Shaping a minibinder against a bacterial acetyltransferase

A tryptophan sits on a β-strand of the target, at a site where strand backbone offers hydrogen bonds and a neighbouring helix offers leucines, alanines and glutamines. The target is the [ribosomal protein bS18]-alanine N-acetyltransferase of Suttonella indologenes, possibly just one domain of it. All structures and binding effects here are inferred by computation, and none is measured.

Target sequence: MQVQALAVEAQVYSPQAADALAAIWEDGILLAFACWRSVLDEAELLAIAVAPICRGKGLGKRLLSQLIALWQAQALKIIFLEVREHNLIAQSVYKHCGFREIGRRHAYYPPLRNEIEREDAVLMQKEC

Starting binder, 63 residues: SKKIFLYILLDGYKIRFDEDDGSAIIINEDGEMYLLPLDKDFPEWMKEVQEIIKKEKKERKKQ

The two are predicted to dock like this:
Amino acid sequence: MQVQALAVEAQVYSPQAADALAAIWEDGILLAFACWRSVLDEAELLAIAVAPICRGKGLGKRLLSQLIALWQAQALKIIFLEVREHNLIAQSVYKHCGFREIGRRHAYYPPLRNEIEREDAVLMQKEC
Amino acid sequence: SKKIFLYILLDGYKIRFDEDDGSAIIINEDGEMYLLPLDKDFPEWMKEVQEIIKKEKKERKKQ
């Protein structure tokens, strides 16, 4: 499935059957997806990825903005996420959408393909 | 010429929003299809979707 392939390519969490999912498709081609889980009035954004051919066009921010509208319609109060500390592009997108850093987790992420060292996670939160 | 869809899987429901013509379809857990009104913007549209899902869950519990 194109969602699973994009998750592997982007080195993010792969959506499971119980997860909520949003995806943008154009003419049968997956452009972006995100997945999350909610418990009570909180949700965790588990993954968001944009297809390589569509990167740099603001599609990730557009999808995230649509999700925020969805979460507000669900009456969720708090959204959490974790992001690699060196993924400054994603962090900037999250900050522009109203997320703020609330903590860090040491050596949370496994090394990327060309690296040896584990990577810290930045924990971010948005109040709806 | 290109059709862009926002596809959402939520609580066992499949939702497809066509951003070009504003149409939306909900498919419930039994495969039944609901066509949503075309006269709403995305945020207002999602509130209506949530109301439909809430009503269906209540009706399922009564059965």

The binder lays its first strand alongside the one carrying that tryptophan, W25. Binder K3, F5, Y7 and L9 form backbone hydrogen bonds with target D27, W25, A23 and L21, respectively, while the binder's helix meets the target's between Q66 and Q74. Each variant mutates the current lead, the best binder so far, and is compared with it.

What does F42→I do in the binder's helix?

Result: predicted affinity is lower. The phenylalanine rests against target Q66 and A69. With the smaller, β-branched isoleucine, the binder cannot be placed reliably, so there are no new contacts to explain the drop.

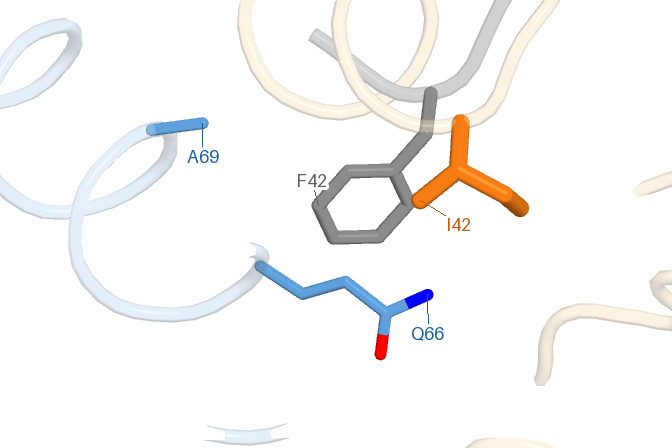
F42→I beside target Q66 and A69, with the old side chain gray, the new one orange and target residues blue. Dashes in these pictures mark polar contacts in a single prediction; the discussion ignores those that don't recur across predictions.

How does the neighbouring mutation P43→L fare?

Result: predicted affinity is about the same. Proline and leucine both lie against target A69, so the larger side chain finds no new steady partner. The starting binder remains the current lead.

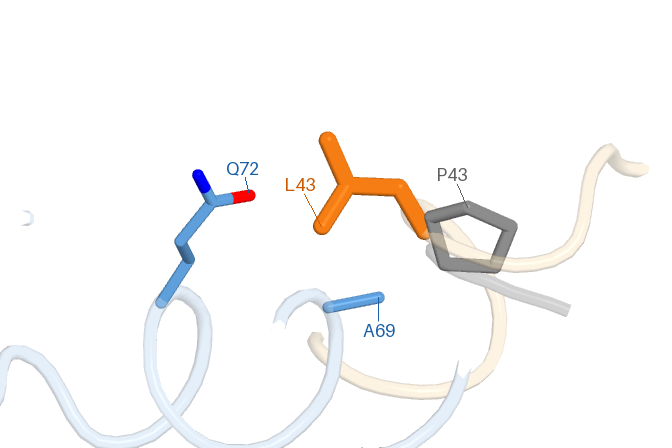
P43→L with target A69 and Q72.

What follows from I4→F + L9→V + F42→T, spanning strand and helix?

Result: the variant has lower predicted affinity. The original side chains touch target E26, L21 and the Q66/A69 patch, respectively. No trustworthy arrangement emerges for the variant, and no single mutation can be blamed.

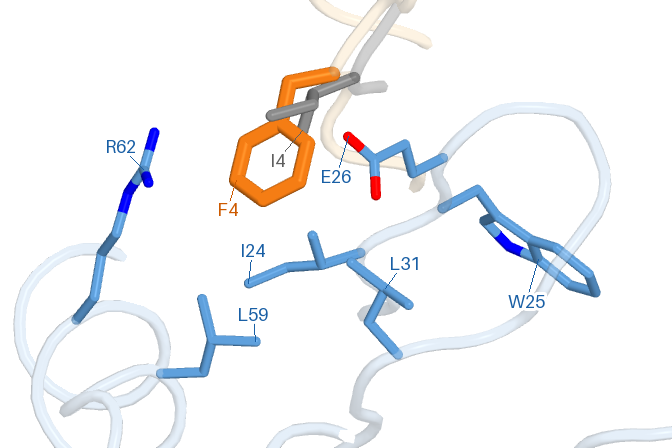
I4→F among target I24, W25, E26, L31, L59 and R62.

Does lengthening an acidic loop residue, D11→E, matter?

Result: predicted affinity hardly moves. Aspartate has no stable contact with the target, and glutamate, with the same charge, only grazes target Q74. The mutation is not kept.

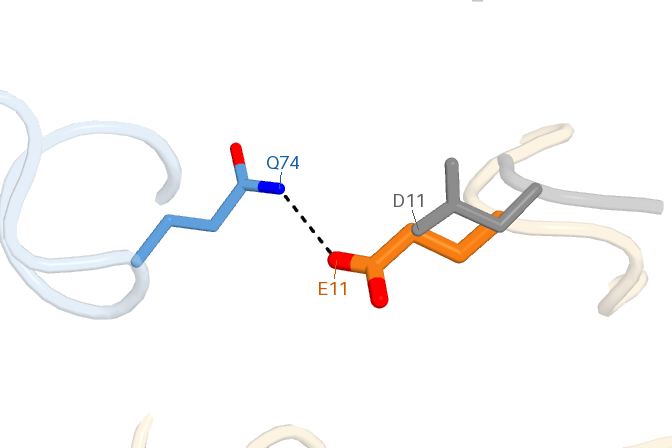
D11→E near target Q74.

What happens when Y7→D puts a small acid in the binder's strand?

Result: predicted affinity is higher, and this becomes the current lead. The backbone bond to target A23 persists, while aspartate both touches and hydrogen-bonds to target W25. A carboxylate is a good partner for an indole NH, which may explain the gain.

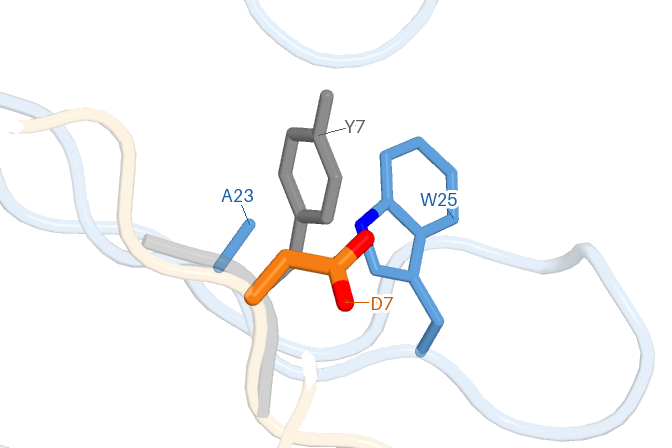
Y7→D with target A23 and W25.

What about I4→T + F5→Y + Q50→M?

Result: the combination gives higher predicted affinity, and all three mutations carry forward. In the strand, threonine hydrogen-bonds to target E26 where isoleucine simply rested, and tyrosine keeps the backbone bond to target W25. In the helix, glutamine touches only target A73 in the preceding lead, whereas methionine spans L70, A73 and Q74. A flexible nonpolar chain plausibly suits that patch, though this variant cannot apportion credit.

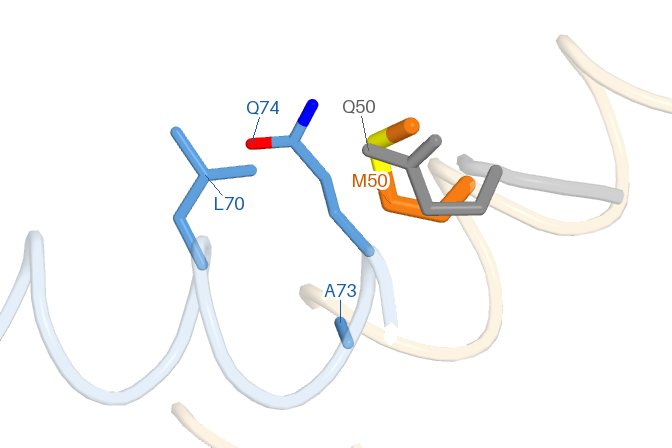
Q50→M with target L70, A73 and Q74.

Where does K3→I + K47→Q + M50→S take the design?

Result: predicted affinity is lower. Binder loop position 3 keeps its backbone-mediated bonds to target D27. In the helix, glutamine only brushes target A73, where lysine made steady contact, and serine loses target L70 and scarcely reaches A73 and Q74. Thinner packing between the helices is a likely cause.

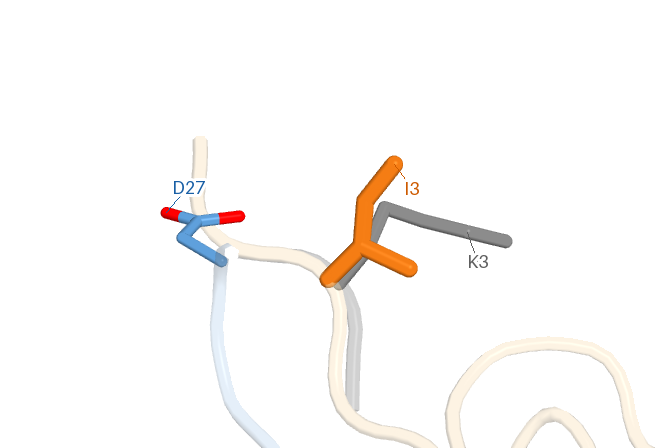
K3→I beside target D27.

What is the effect of L10→H, further along the strand?

Result: predicted affinity comes out lower. Leucine leans on target Q74, and histidine hydrogen-bonds to it instead. Apparently the polar bond does not repay the loss of leucine's nonpolar fit, and leucine stays.

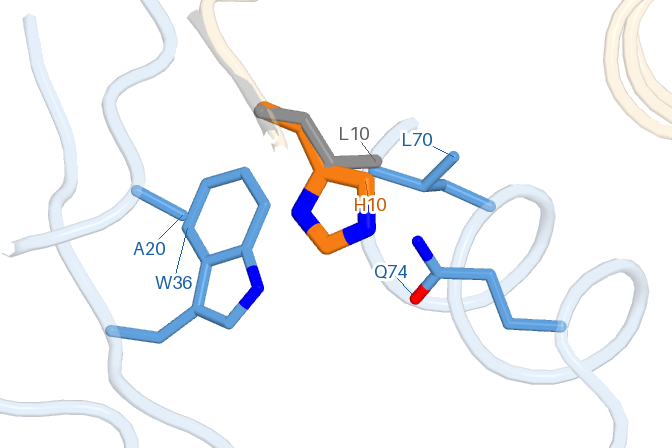
L10→H among target A20, W36, L70 and Q74.

How does the helix respond to F42→D?

Result: predicted affinity is essentially unchanged, and the current lead stands. Aspartate gives up the ring's contacts with target Q66 and A69, and binder P43 loses A69 too. Those contacts seem dispensable, so losing the ring cannot alone explain the earlier isoleucine result.

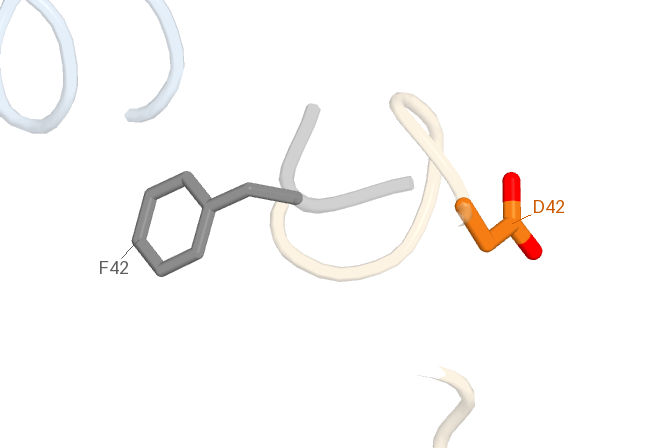
F42→D, with the old binder laid onto the new pose and no target residue near enough to draw.

What comes of T4→V + F42→D + W45→T + E48→K?

Result: predicted affinity is higher, and all four mutations enter the current lead. Valine, a good strand former, trades the hydrogen bond to target E26 for packing. Binder position 42 again lets go of the target, and helix positions 45 and 48 have no lasting contact before or after. Binder M46 gains target Q66, while binder E19 loses its hydrogen bond to that residue and binder P43 loses target A69. These mixed shifts do not clearly explain the gain.

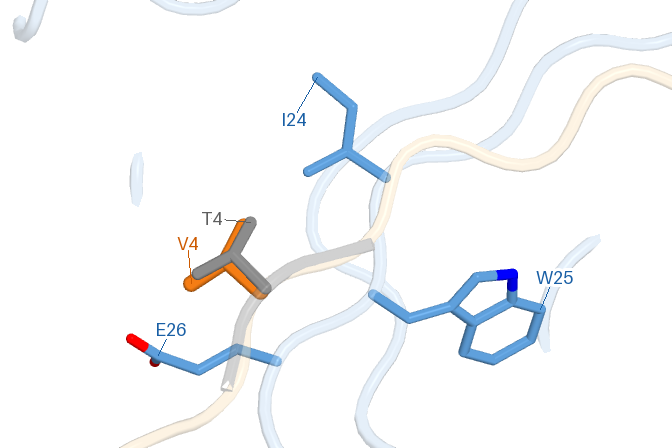
T4→V with target I24, W25 and E26.

Does an aromatic ring in the strand, L9→Y, make a difference?

Result: predicted affinity stays about level. Either residue pairs with the backbone of target L21 and rests against it, so the ring adds nothing evident. Leucine is retained.

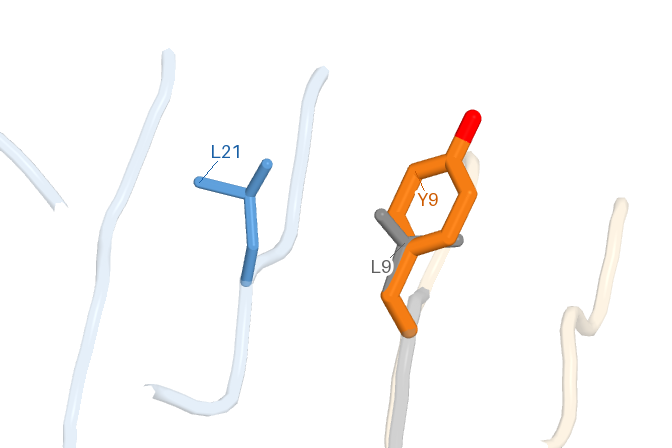
L9→Y beside target L21.

What if M50→Q restores the starting residue?

Result: predicted affinity is far lower. Glutamine keeps target Q74 but loses L70 and A73. Binder L10 also parts from target Q74, and binder M46 from target Q66. This single mutation isolates methionine's value: the two side chains are similar in length, so its nonpolar character probably supports the surrounding packing.

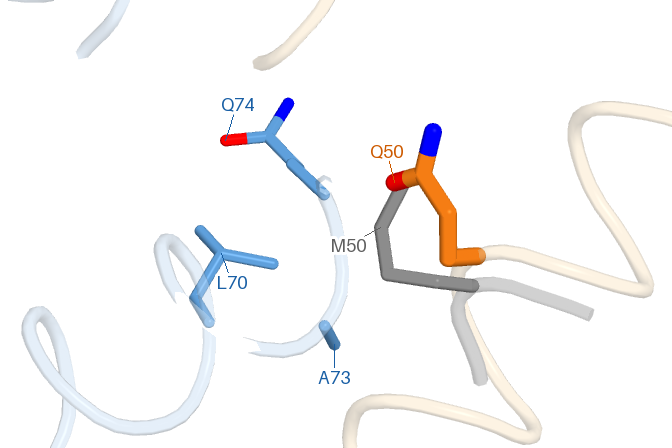
M50→Q with target L70, A73 and Q74.

How does P43→L fare in the present background?

Result: predicted affinity is higher, and leucine joins the current lead. Proline here has no steady partner, whereas leucine reaches target A69, Q72 and A73, and binder I8 gains target A22. The same mutation was neutral earlier, so the intervening changes, perhaps the loss of the adjacent phenylalanine, may let the helix settle differently.

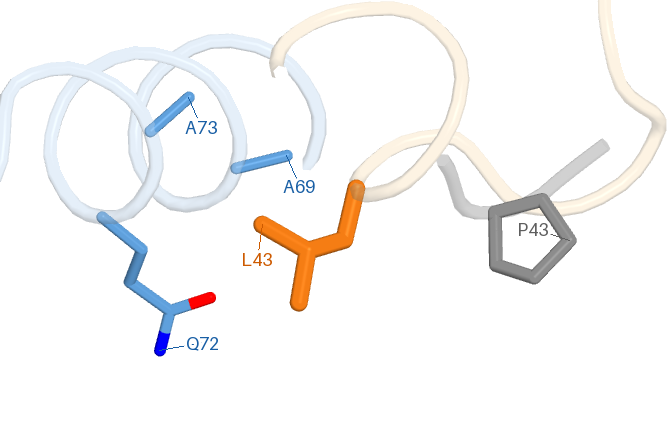
P43→L with target A69, Q72 and A73, the old binder laid onto the new pose.

What do the strand mutations V4→T + L9→Y + L10→I produce?

Result: the variant has much lower predicted affinity. Threonine regains its hydrogen bond to target E26, and tyrosine preserves the contacts with target L21. But where binder L10 sits against target L70 and Q74, isoleucine merely skims A20, W36 and Q74. Binder I8 loses target A22, although binder D41 gains packing and a hydrogen bond with target Q66. Since the threonine and tyrosine were tolerated before, suspicion falls on isoleucine's β-branched shape, without proof.

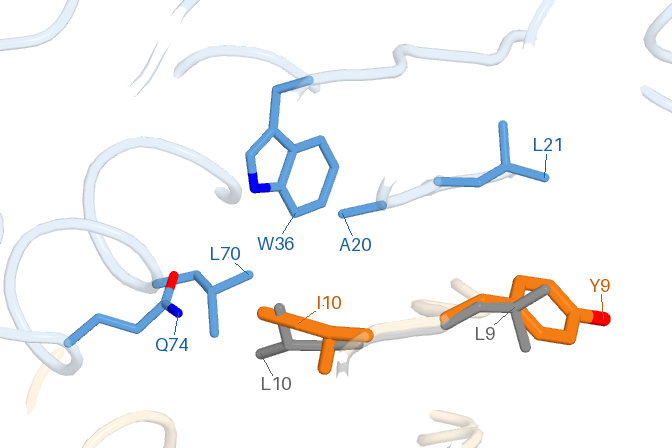
L10→I and L9→Y among target A20, L21, W36, L70 and Q74.

What happens when D7→Y brings tyrosine back?

Result: predicted affinity is much the same, so aspartate stays. Both residues bond to the backbone of target A23 and touch W25. Aspartate's hydrogen bond to that tryptophan is already absent in the current lead, which may be why it no longer has an advantage.

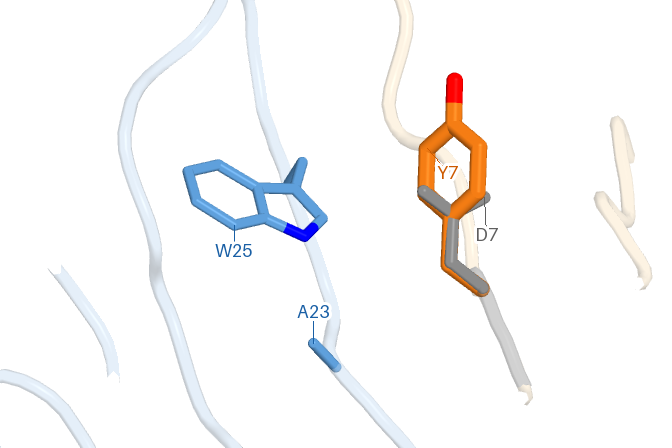
D7→Y with target A23 and W25.

How does L6→N + L10→P + D42→S turn out?

Result: predicted affinity is far lower. In the current lead, binder L6 touches target Q66, binder L10 meets target L70 and Q74, and binder D42 just grazes target Q66 and A69. The variant has no dependable placement. Removing two leucines and introducing proline, which lacks a backbone NH, could disrupt the strand, but the effects cannot be separated.

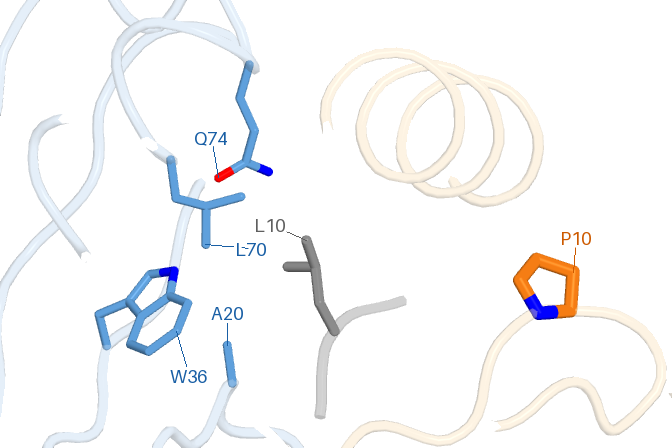
L10→P among target A20, W36, L70 and Q74, the variant laid onto the earlier design's pose.

The best design overall carries I4→V + F5→Y + Y7→D + F42→D + P43→L + W45→T + E48→K + Q50→M. Its predicted affinity is far higher than the starting binder's, and its interface is modelled with confidence.

Final binder: SKKVYLDILLDGYKIRFDEDDGSAIIINEDGEMYLLPLDKDDLETMKKVMEIIKKEKKERKKQ

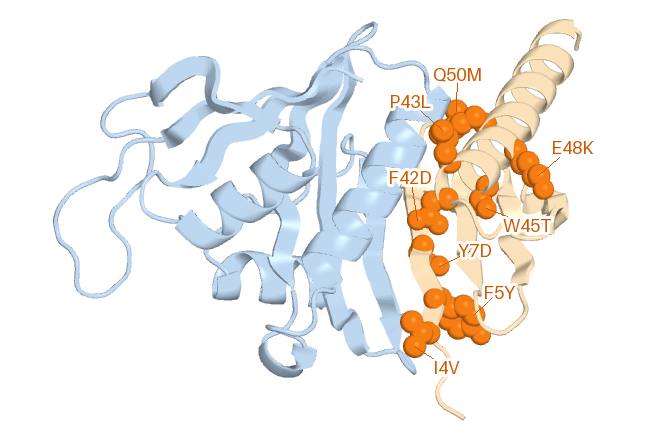
The final complex, with the target pale blue, the binder pale orange and side chains that differ from the start as orange spheres.

What, then, does this target want? The predictions favor a strand and adjoining loop whose positions 3, 5, 7 and 9 pair with the backbone of target D27, W25, A23 and L21. Side chains there have some freedom: aspartate or tyrosine at 7, depending on background, and leucine or tyrosine at 9. The best design also sets valine at 4 against target E26 and retains a salt bridge from binder E19 to target R62.

Against the target's helix, from Q66 to Q74, the predictions favor nonpolar side chains: leucine at binder position 10, methionine at 50 and, in the later background, leucine at 43, with binder M46 packing alongside. Position 42 needs no aromatic ring, though isoleucine fares poorly there. They disfavor polar residues at 50 and every tested variant that replaces binder L10, even when the replacement gains a hydrogen bond.